# Side-chain swaps in a minibinder against a bacterial acyl carrier protein

The target was a bacterial acyl carrier protein associated with serine palmitoyltransferase.

Target sequence: MHEYQIILQALNEILQPFVTRGQAVNEDTDLVADLGLDSLKVMKILESVEDRFDISIPLNVLPDVRTVKDFALQIQKLNEDG

Starting binder sequence: GPFSPLEAGLRALYPDMSGEEYERFLRRLARPDSGPRVRRLRAEFAELLEENMSPEFAERALRDFDEDAAEKIRRLRQ

A model of the two together, with the target as the first chain:
């Protein structure tokens, strides 16, 4: 399993508690518009990601993270820098 | 949509804030007397973070919030 796919799978697992029943989640899913996540929920997801990957994610990354794919790519970038 | 650290803090406190309401808030930051308002907002956000997040995350989030607020104030007052 490639690094991106490993990250994507972990991110999907982290997202599950916040996904409404019947809500489809894929790479193009918009975290706010499609999943209805408010800012606090997004920050809780960030903390879970930080813990899972042992990385630090500054909040100034958030403007670049709209979709699940955007998030996975940011995690991948931060893993490479770490 | 995109969440700058300042916007993220505001939307955590006021989840239903519209984009127009956020832009109006930014314009008020340009006023010379905005300091007490920013400090009160920061205190509310700090309390929310303390209740919901780890101490390490809260410290970083507040730092990012402060930096973004300072940068936006500098830009708006030019």
């Amino acid at each position: 399993m490639h690094e991106y796919q490993i990250i994507l799978q972990a991110l999907n697992e982290i997202l599950q508690p916040f996904v409404t029943r019947g809500q489809a989640v894929n790479e193009d899913t918009d975290l706010v518009a499609d999943l209805g996540l408010d800012s606090l929920k997004v920050m809780k997801i960030l903390e879970s990601v930080e813990d899972r990957f042992d990385i630090s994610i500054p909040l100034n990354v958030l403007p670049d993270v709209r979709t699940v794919k955007d998030f996975a790519l940011q995690i991948q970038k931060l893993n490479e820098d770490g | 949509g995109p969440f700058s650290p300042l916007e993220a803090g505001l939307r955590a406190l006021y989840p239903d804030m519209s984009g127009e309401e956020y832009e109006r808030f930014l314009r008020r930051l340009a006023r010379p007397d905005s300091g007490p308002r920013v400090r009160r907002l920061r205190a509310e956000f700090a309390e929310l973070l303390e209740e919901n997040m780890s101490p390490e995350f809260a410290e970083r989030a507040l730092r990012d919030f402060d930096e973004d607020a300072a940068e936006k104030i500098r830009r708006l007052r030019q």

All structures and binding outcomes described here were predicted by computation, and none was measured in an experiment.

## Step 1. A12E/F57W

Predicted binding after A12E/F57W was far worse than that of the starting design, which remained the current lead. Binder A12, in helix 1, had grazed target S39, L40 and M43, while binder F57, in helix 4, had rested against target M43, L46, E47 and E50. The variant could not be placed reliably on the target. Both swaps added bulk and may have crowded the interface, but their effects could not be separated.

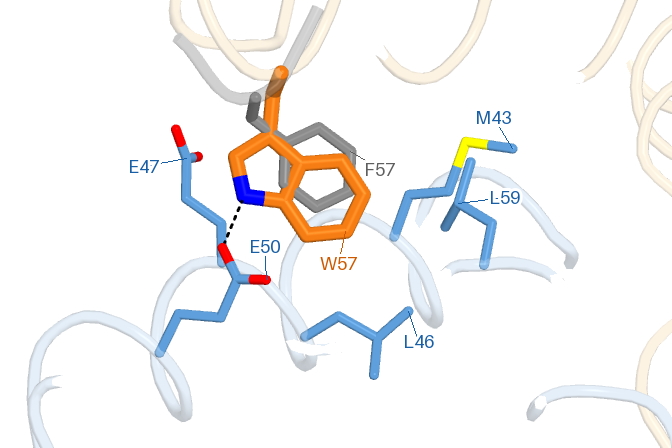
F57W beside target M43, L46, E47 and E50, with the old side chain in gray, the new one in orange and target residues in blue. The close-ups each come from a single predicted structure, whose polar contacts are dashed; the text follows the consensus of the predictions, so the two can differ.

## Step 2. A12Y

A12Y was predicted to make the design a far looser binder than the current lead, and was dropped. No dependable binding arrangement emerged. The alanine methyl group had already reached target S39, L40 and M43, so there was probably too little room for a tyrosine ring.

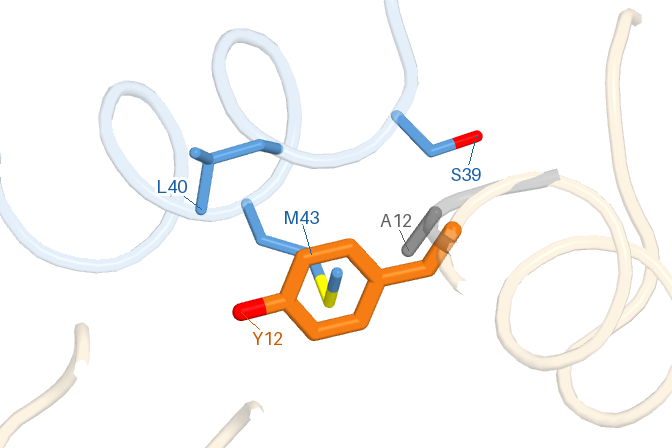
A12Y beside target S39, L40 and M43.

## Step 3. N52D/A61E

With N52D/A61E, the design was expected to bind far less readily, and the lead was unchanged. Binder N52, in helix 3, had contacted target L40 and K44, and binder A61, in helix 4, had contacted target L59. The variant's position on the target was uncertain. Placing carboxylates against leucines could have been costly, because charged groups resist leaving water, but neither swap was tested alone.

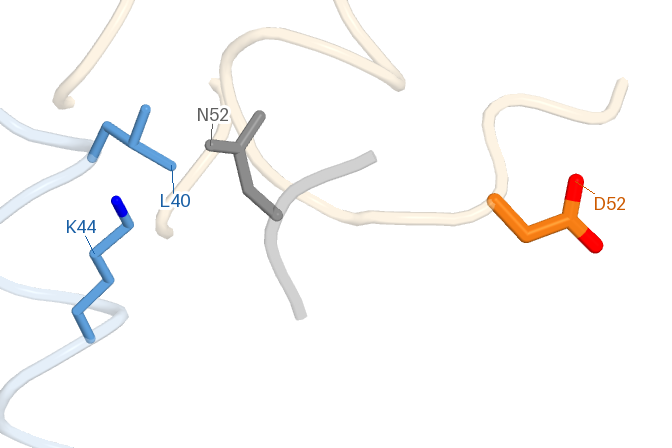
N52D overlaid on the earlier design's pose, near target L40 and K44.

## Step 4. A12N/D64E

The computed effect of A12N/D64E was reduced target engagement relative to the current lead, so neither swap was kept. Binder D64, in helix 4, had lain against target P58 and L59 and hydrogen-bonded to the L59 backbone. The variant gave no trustworthy complex. The longer glutamate may have disturbed that bond, or asparagine may have fitted poorly in place of the small binder A12.

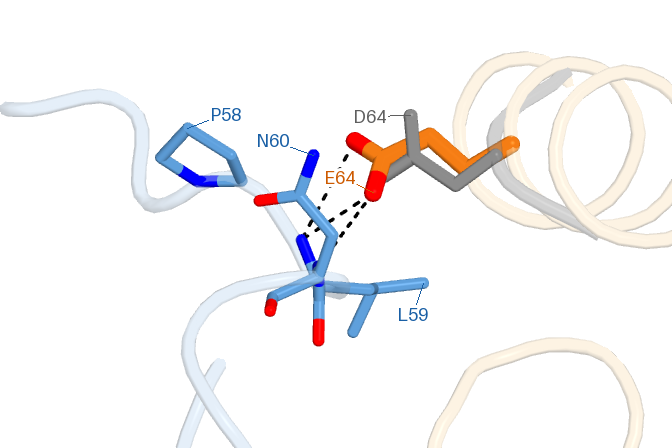
D64E beside target P58, L59 and N60.

## Step 5. A8L/M53F

Predicted binding after A8L/M53F was far better than that of the starting design, and this variant became the current lead. In helix 1, binder L8 kept the alanine's backbone hydrogen bond to target S39 and added packing against target S39, L59 and L62. Binder F53, in the loop between helices 3 and 4, retained the methionine's contacts with target M43, K44 and E47 and also reached L40. Binder N52 gained a backbone hydrogen bond to target K44. Fuller coverage of nonpolar surface plausibly explained the gain, although the share of each swap was unknown.

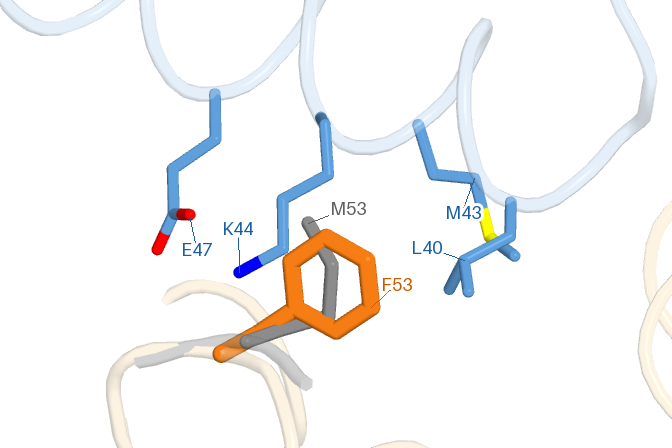
M53F beside target L40, M43, K44 and E47.

## Step 6. A12E

In the model, A12E made the design a far looser binder than the current lead, and it was discarded. Where alanine had made only light contact, binder E12 packed against target S39 and L40 and hydrogen-bonded to S39 and the L40 backbone. However, it also brought negative charge close to target D38, and binder L8 lost its backbone hydrogen bond to target S39. The repulsion and the lost bond apparently outweighed the new contacts.

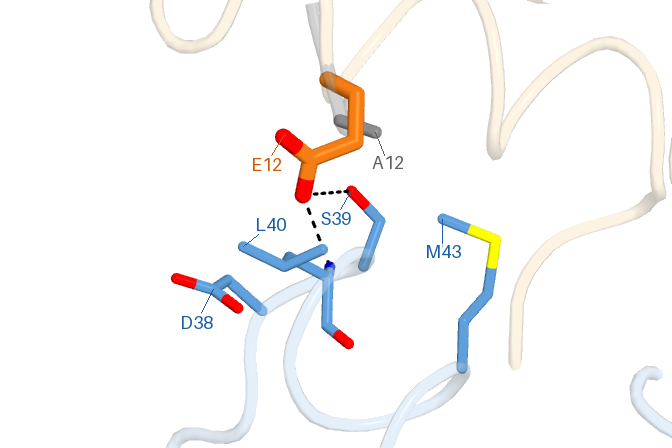
A12E beside target D38, S39, L40 and M43.

## Step 7. L8I/D64H

Carrying L8I/D64H, the design was predicted to bind far less readily than the current lead, which was retained. Binder I8 kept the backbone hydrogen bond to target S39 and the contacts with target L59 and L62, but its remaining packing moved from S39 to M43. Binder H64 lay against target P58 and L59 without the aspartate's hydrogen bond to the L59 backbone. That missing bond, the different branching of isoleucine, or both could have been responsible.

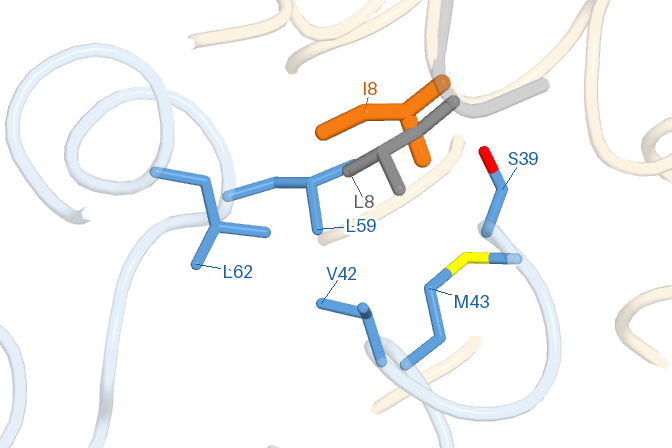
L8I beside target S39, V42, M43, L59 and L62.

## Step 8. F57L

F57L greatly reduced modelled target engagement and was not carried forward. The binder's phenylalanine had spanned target M43, L46, E47 and E50, whereas leucine retained only E47. Binder N52 also lost its packing against target L40, while binder P2 gained contact with target V65. Hydrophobicity alone therefore seemed insufficient at this position, which probably depended on the reach and flat shape of the phenyl ring.

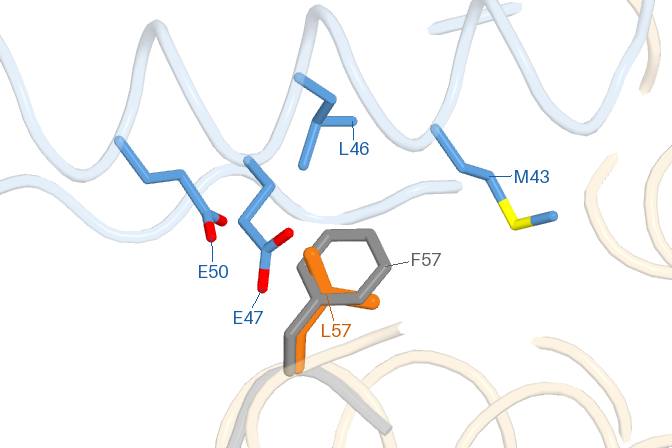
F57L beside target M43, L46, E47 and E50.

## Step 9. E7P/L49Q

Computed binding after E7P/L49Q was far worse than that of the current lead, and both swaps were dropped. Binder E7 had made no persistent target contact, and binder L49 had only brushed target M43. Those contacts explained little, and the variant had no well-defined binding mode. Proline may have disrupted helix 1, or glutamine may have weakened nonpolar packing around helix 3.

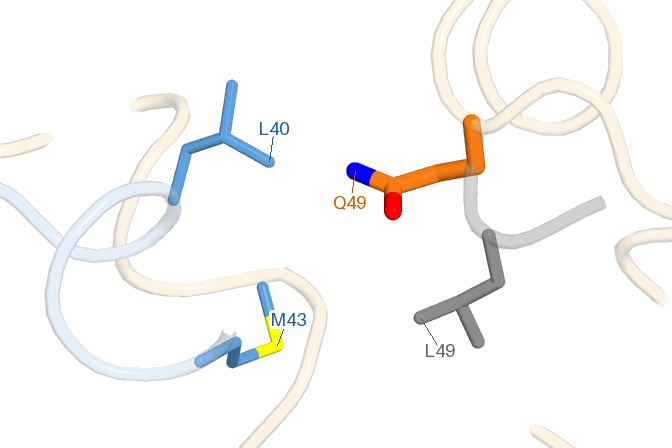
L49Q overlaid on the earlier design's pose, near target L40 and M43.

## Step 10. L49Q/F57W

L49Q/F57W was expected to yield a far looser binder, so the current lead stood. The variant could not be positioned with confidence. Tryptophan may have been too large for the site formed by target M43, L46, E47 and E50, or glutamine too polar beside M43. Each swap had appeared in an earlier unfavorable pair, but neither was examined alone.

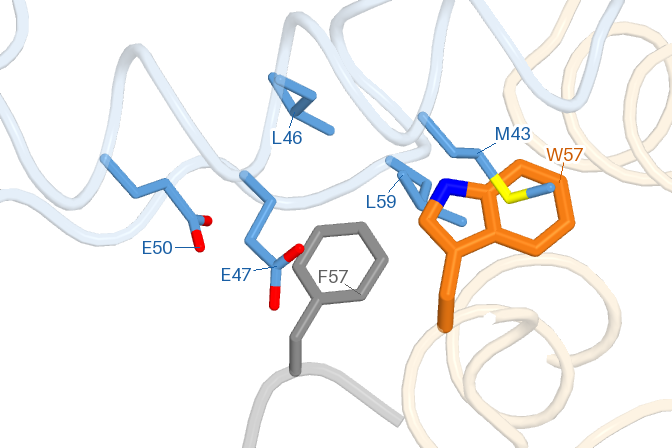
F57W overlaid on the earlier design's pose, near target M43, L46, E47 and E50.

## Step 11. F3I/R11T

With F3I/R11T, the design was predicted to bind about as readily as before, and the current lead was kept. In the binder's N-terminal loop, F3 had contacted target V32, whereas I3 contacted target L62. Binder T11, in helix 1, hydrogen-bonded to target S39, which the arginine had only grazed. Binder P2 gained contact with target P63, but binder L8 lost its backbone hydrogen bond to target S39. These gains and losses appeared to cancel.

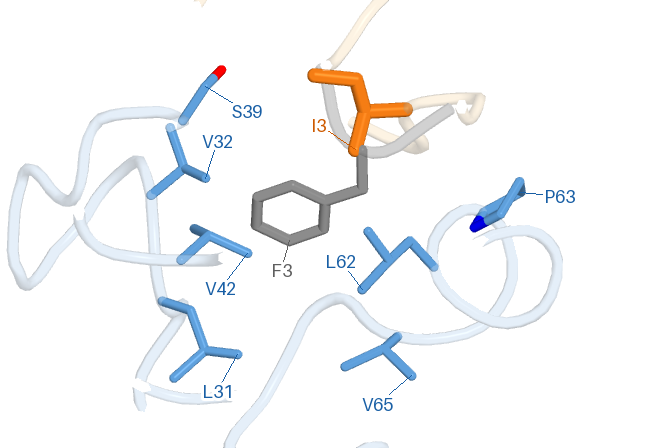
F3I near target V32, L62, P63 and V65.

## Step 12. L48M

L48M left computed target engagement comparable to that of the current lead and was not adopted. Binder L48, in helix 3, had lightly touched target L40, and methionine made similarly slight contact with L40 and M43. Binder R60 also gained packing against target S56. This peripheral position seemed to tolerate either nonpolar side chain.

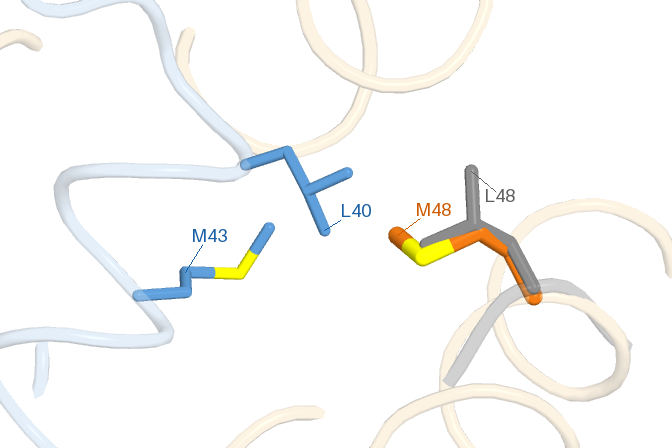
L48M beside target L40 and M43.

## Step 13. F53S

Predicted binding after F53S was far worse than that of the current lead, so phenylalanine was retained. Its ring had covered target L40, M43, K44 and E47, whereas serine scarcely reached E47. Binder N52 lost its backbone hydrogen bond to target K44, and a new contact between binder P2 and target V65 evidently did not compensate. This supported a need for a large nonpolar residue at binder position 53, without establishing how much phenylalanine had added over methionine.

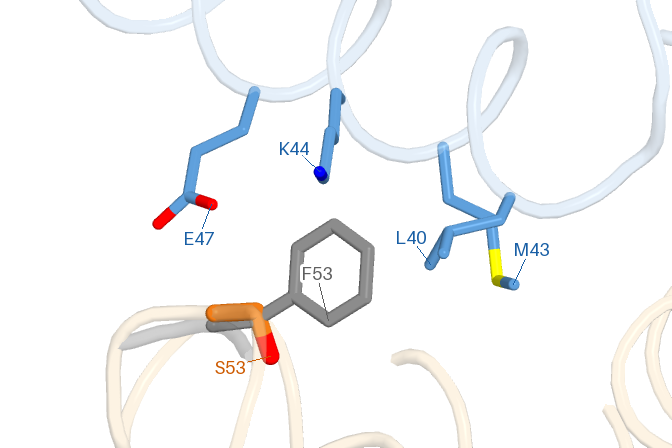
F53S beside target L40, M43, K44 and E47.

## Step 14. P5L

P5L made the design a far looser binder in the prediction and was discarded. Binder P5, in helix 1, had fitted against target L59 and N60. Leucine kept only the L59 contact, and nearby binder L8 lost its own packing on that residue. The compact proline ring probably let this end of the helix sit against the target in a way that leucine did not.

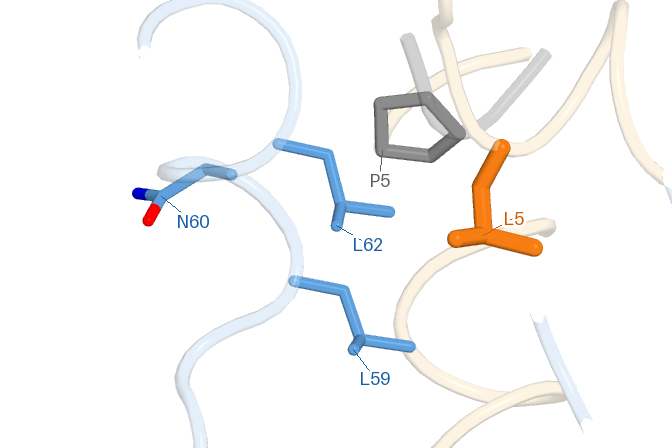
P5L beside target L59, N60 and L62.

## Step 15. A12I

With A12I, the design was expected to bind less readily than the current lead, which stayed in place. Binder I12 packed against target S39 and L40, making fuller contact than alanine had. However, binder L8 lost both its backbone hydrogen bond to target S39 and its contact with target L59, and binder F45 no longer packed against target M43. As in step 6, a larger residue here appeared to gain local contacts at the expense of others.

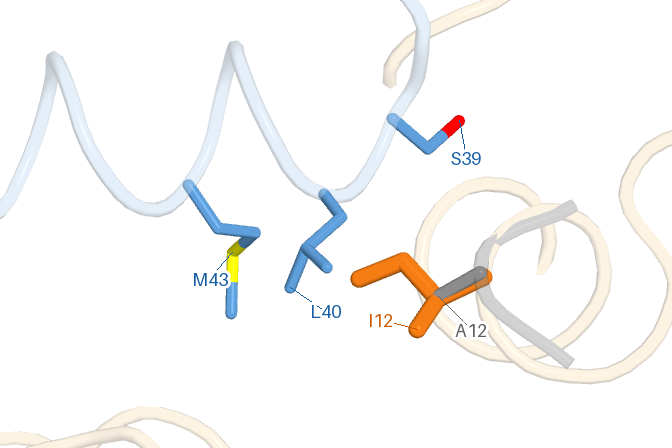
A12I beside target S39, L40 and M43.

## Step 16. F57Q/R60Q

The predicted effect of F57Q/R60Q was a large reduction in target engagement, and the pair was rejected. These helix 4 swaps removed the binder ring that had rested on target M43, L46, E47 and E50, along with the positive charge that had formed a salt bridge to E50. No reliable complex was obtained. Loss of the ring was a plausible cause, given step 8, but the value of the salt bridge remained unresolved.

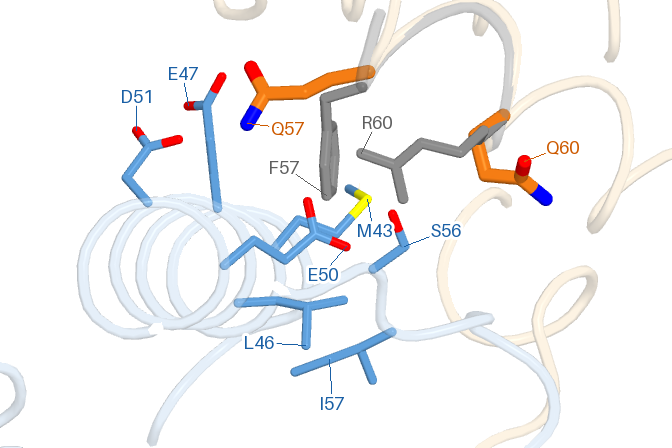
F57Q/R60Q overlaid on the earlier design's pose, near target M43, L46, E47, E50 and S56.

## Step 17. R37L

Predicted binding after R37L was better than that of the current lead, and the variant replaced it. Neither arginine nor leucine at this position in binder helix 3 made sustained contact with the target, so direct contacts did not explain the gain. An indirect effect on the binder's own fold was possible but was not demonstrated.

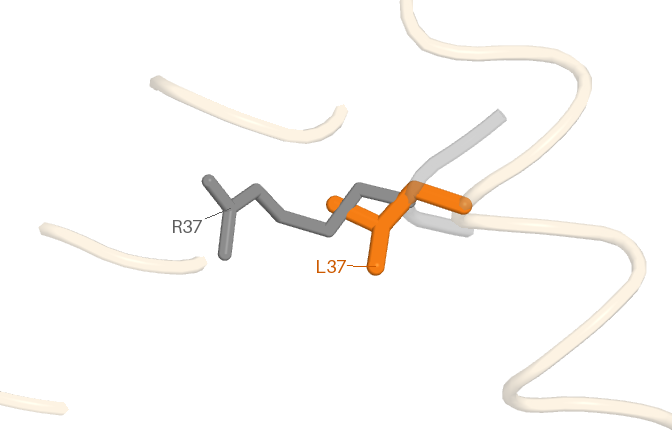
R37L, with no target residue close enough to be drawn.

## Final design

The best design carried A8L/R37L/M53F and was predicted to bind far better than the starting design, with a confidently modelled interface.

Final binder sequence: GPFSPLELGLRALYPDMSGEEYERFLRRLARPDSGPLVRRLRAEFAELLEENFSPEFAERALRDFDEDAAEKIRRLRQ

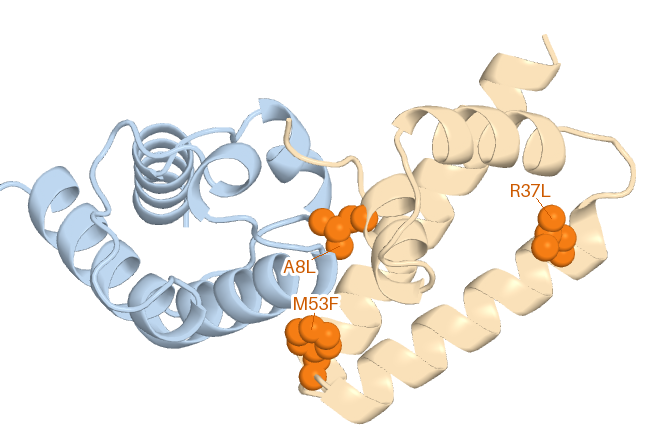
The final complex, with the target in pale blue, the binder in pale orange and the side chains changed by A8L/R37L/M53F as orange spheres.

## What the predictions favored

The predictions favored well-fitted nonpolar side chains over the target surface formed by L40, M43, L46 and L59. Binder F53 and F57 were central, both meeting target M43 and E47, and binder F45 added further packing on M43. Binder L8, introduced together with F53, lay against target S39 and M43 in the final model. Compact residues suited the neighborhood of target L59, where binder P5 and A61 sat.

Polar contacts surrounded this patch. Binder L8 and N52 made backbone hydrogen bonds to target S39 and K44, respectively, and binder S54 hydrogen-bonded to target E47. Binder R60 formed a salt bridge with target E50, and binder D64 bonded to the backbone of target L59. The best design preserved all of these, although their individual contributions were not isolated.

Single swaps argued against shrinking binder F53 or F57, replacing P5 with leucine, or enlarging A12, especially with an aromatic ring or with an acid near target D38. Evidence against tryptophan at binder position 57, glutamine at 49, proline at 7 and acids at 52 and 61 came only from pairs and was less certain. Away from the interface, the predictions favored leucine over arginine at binder position 37.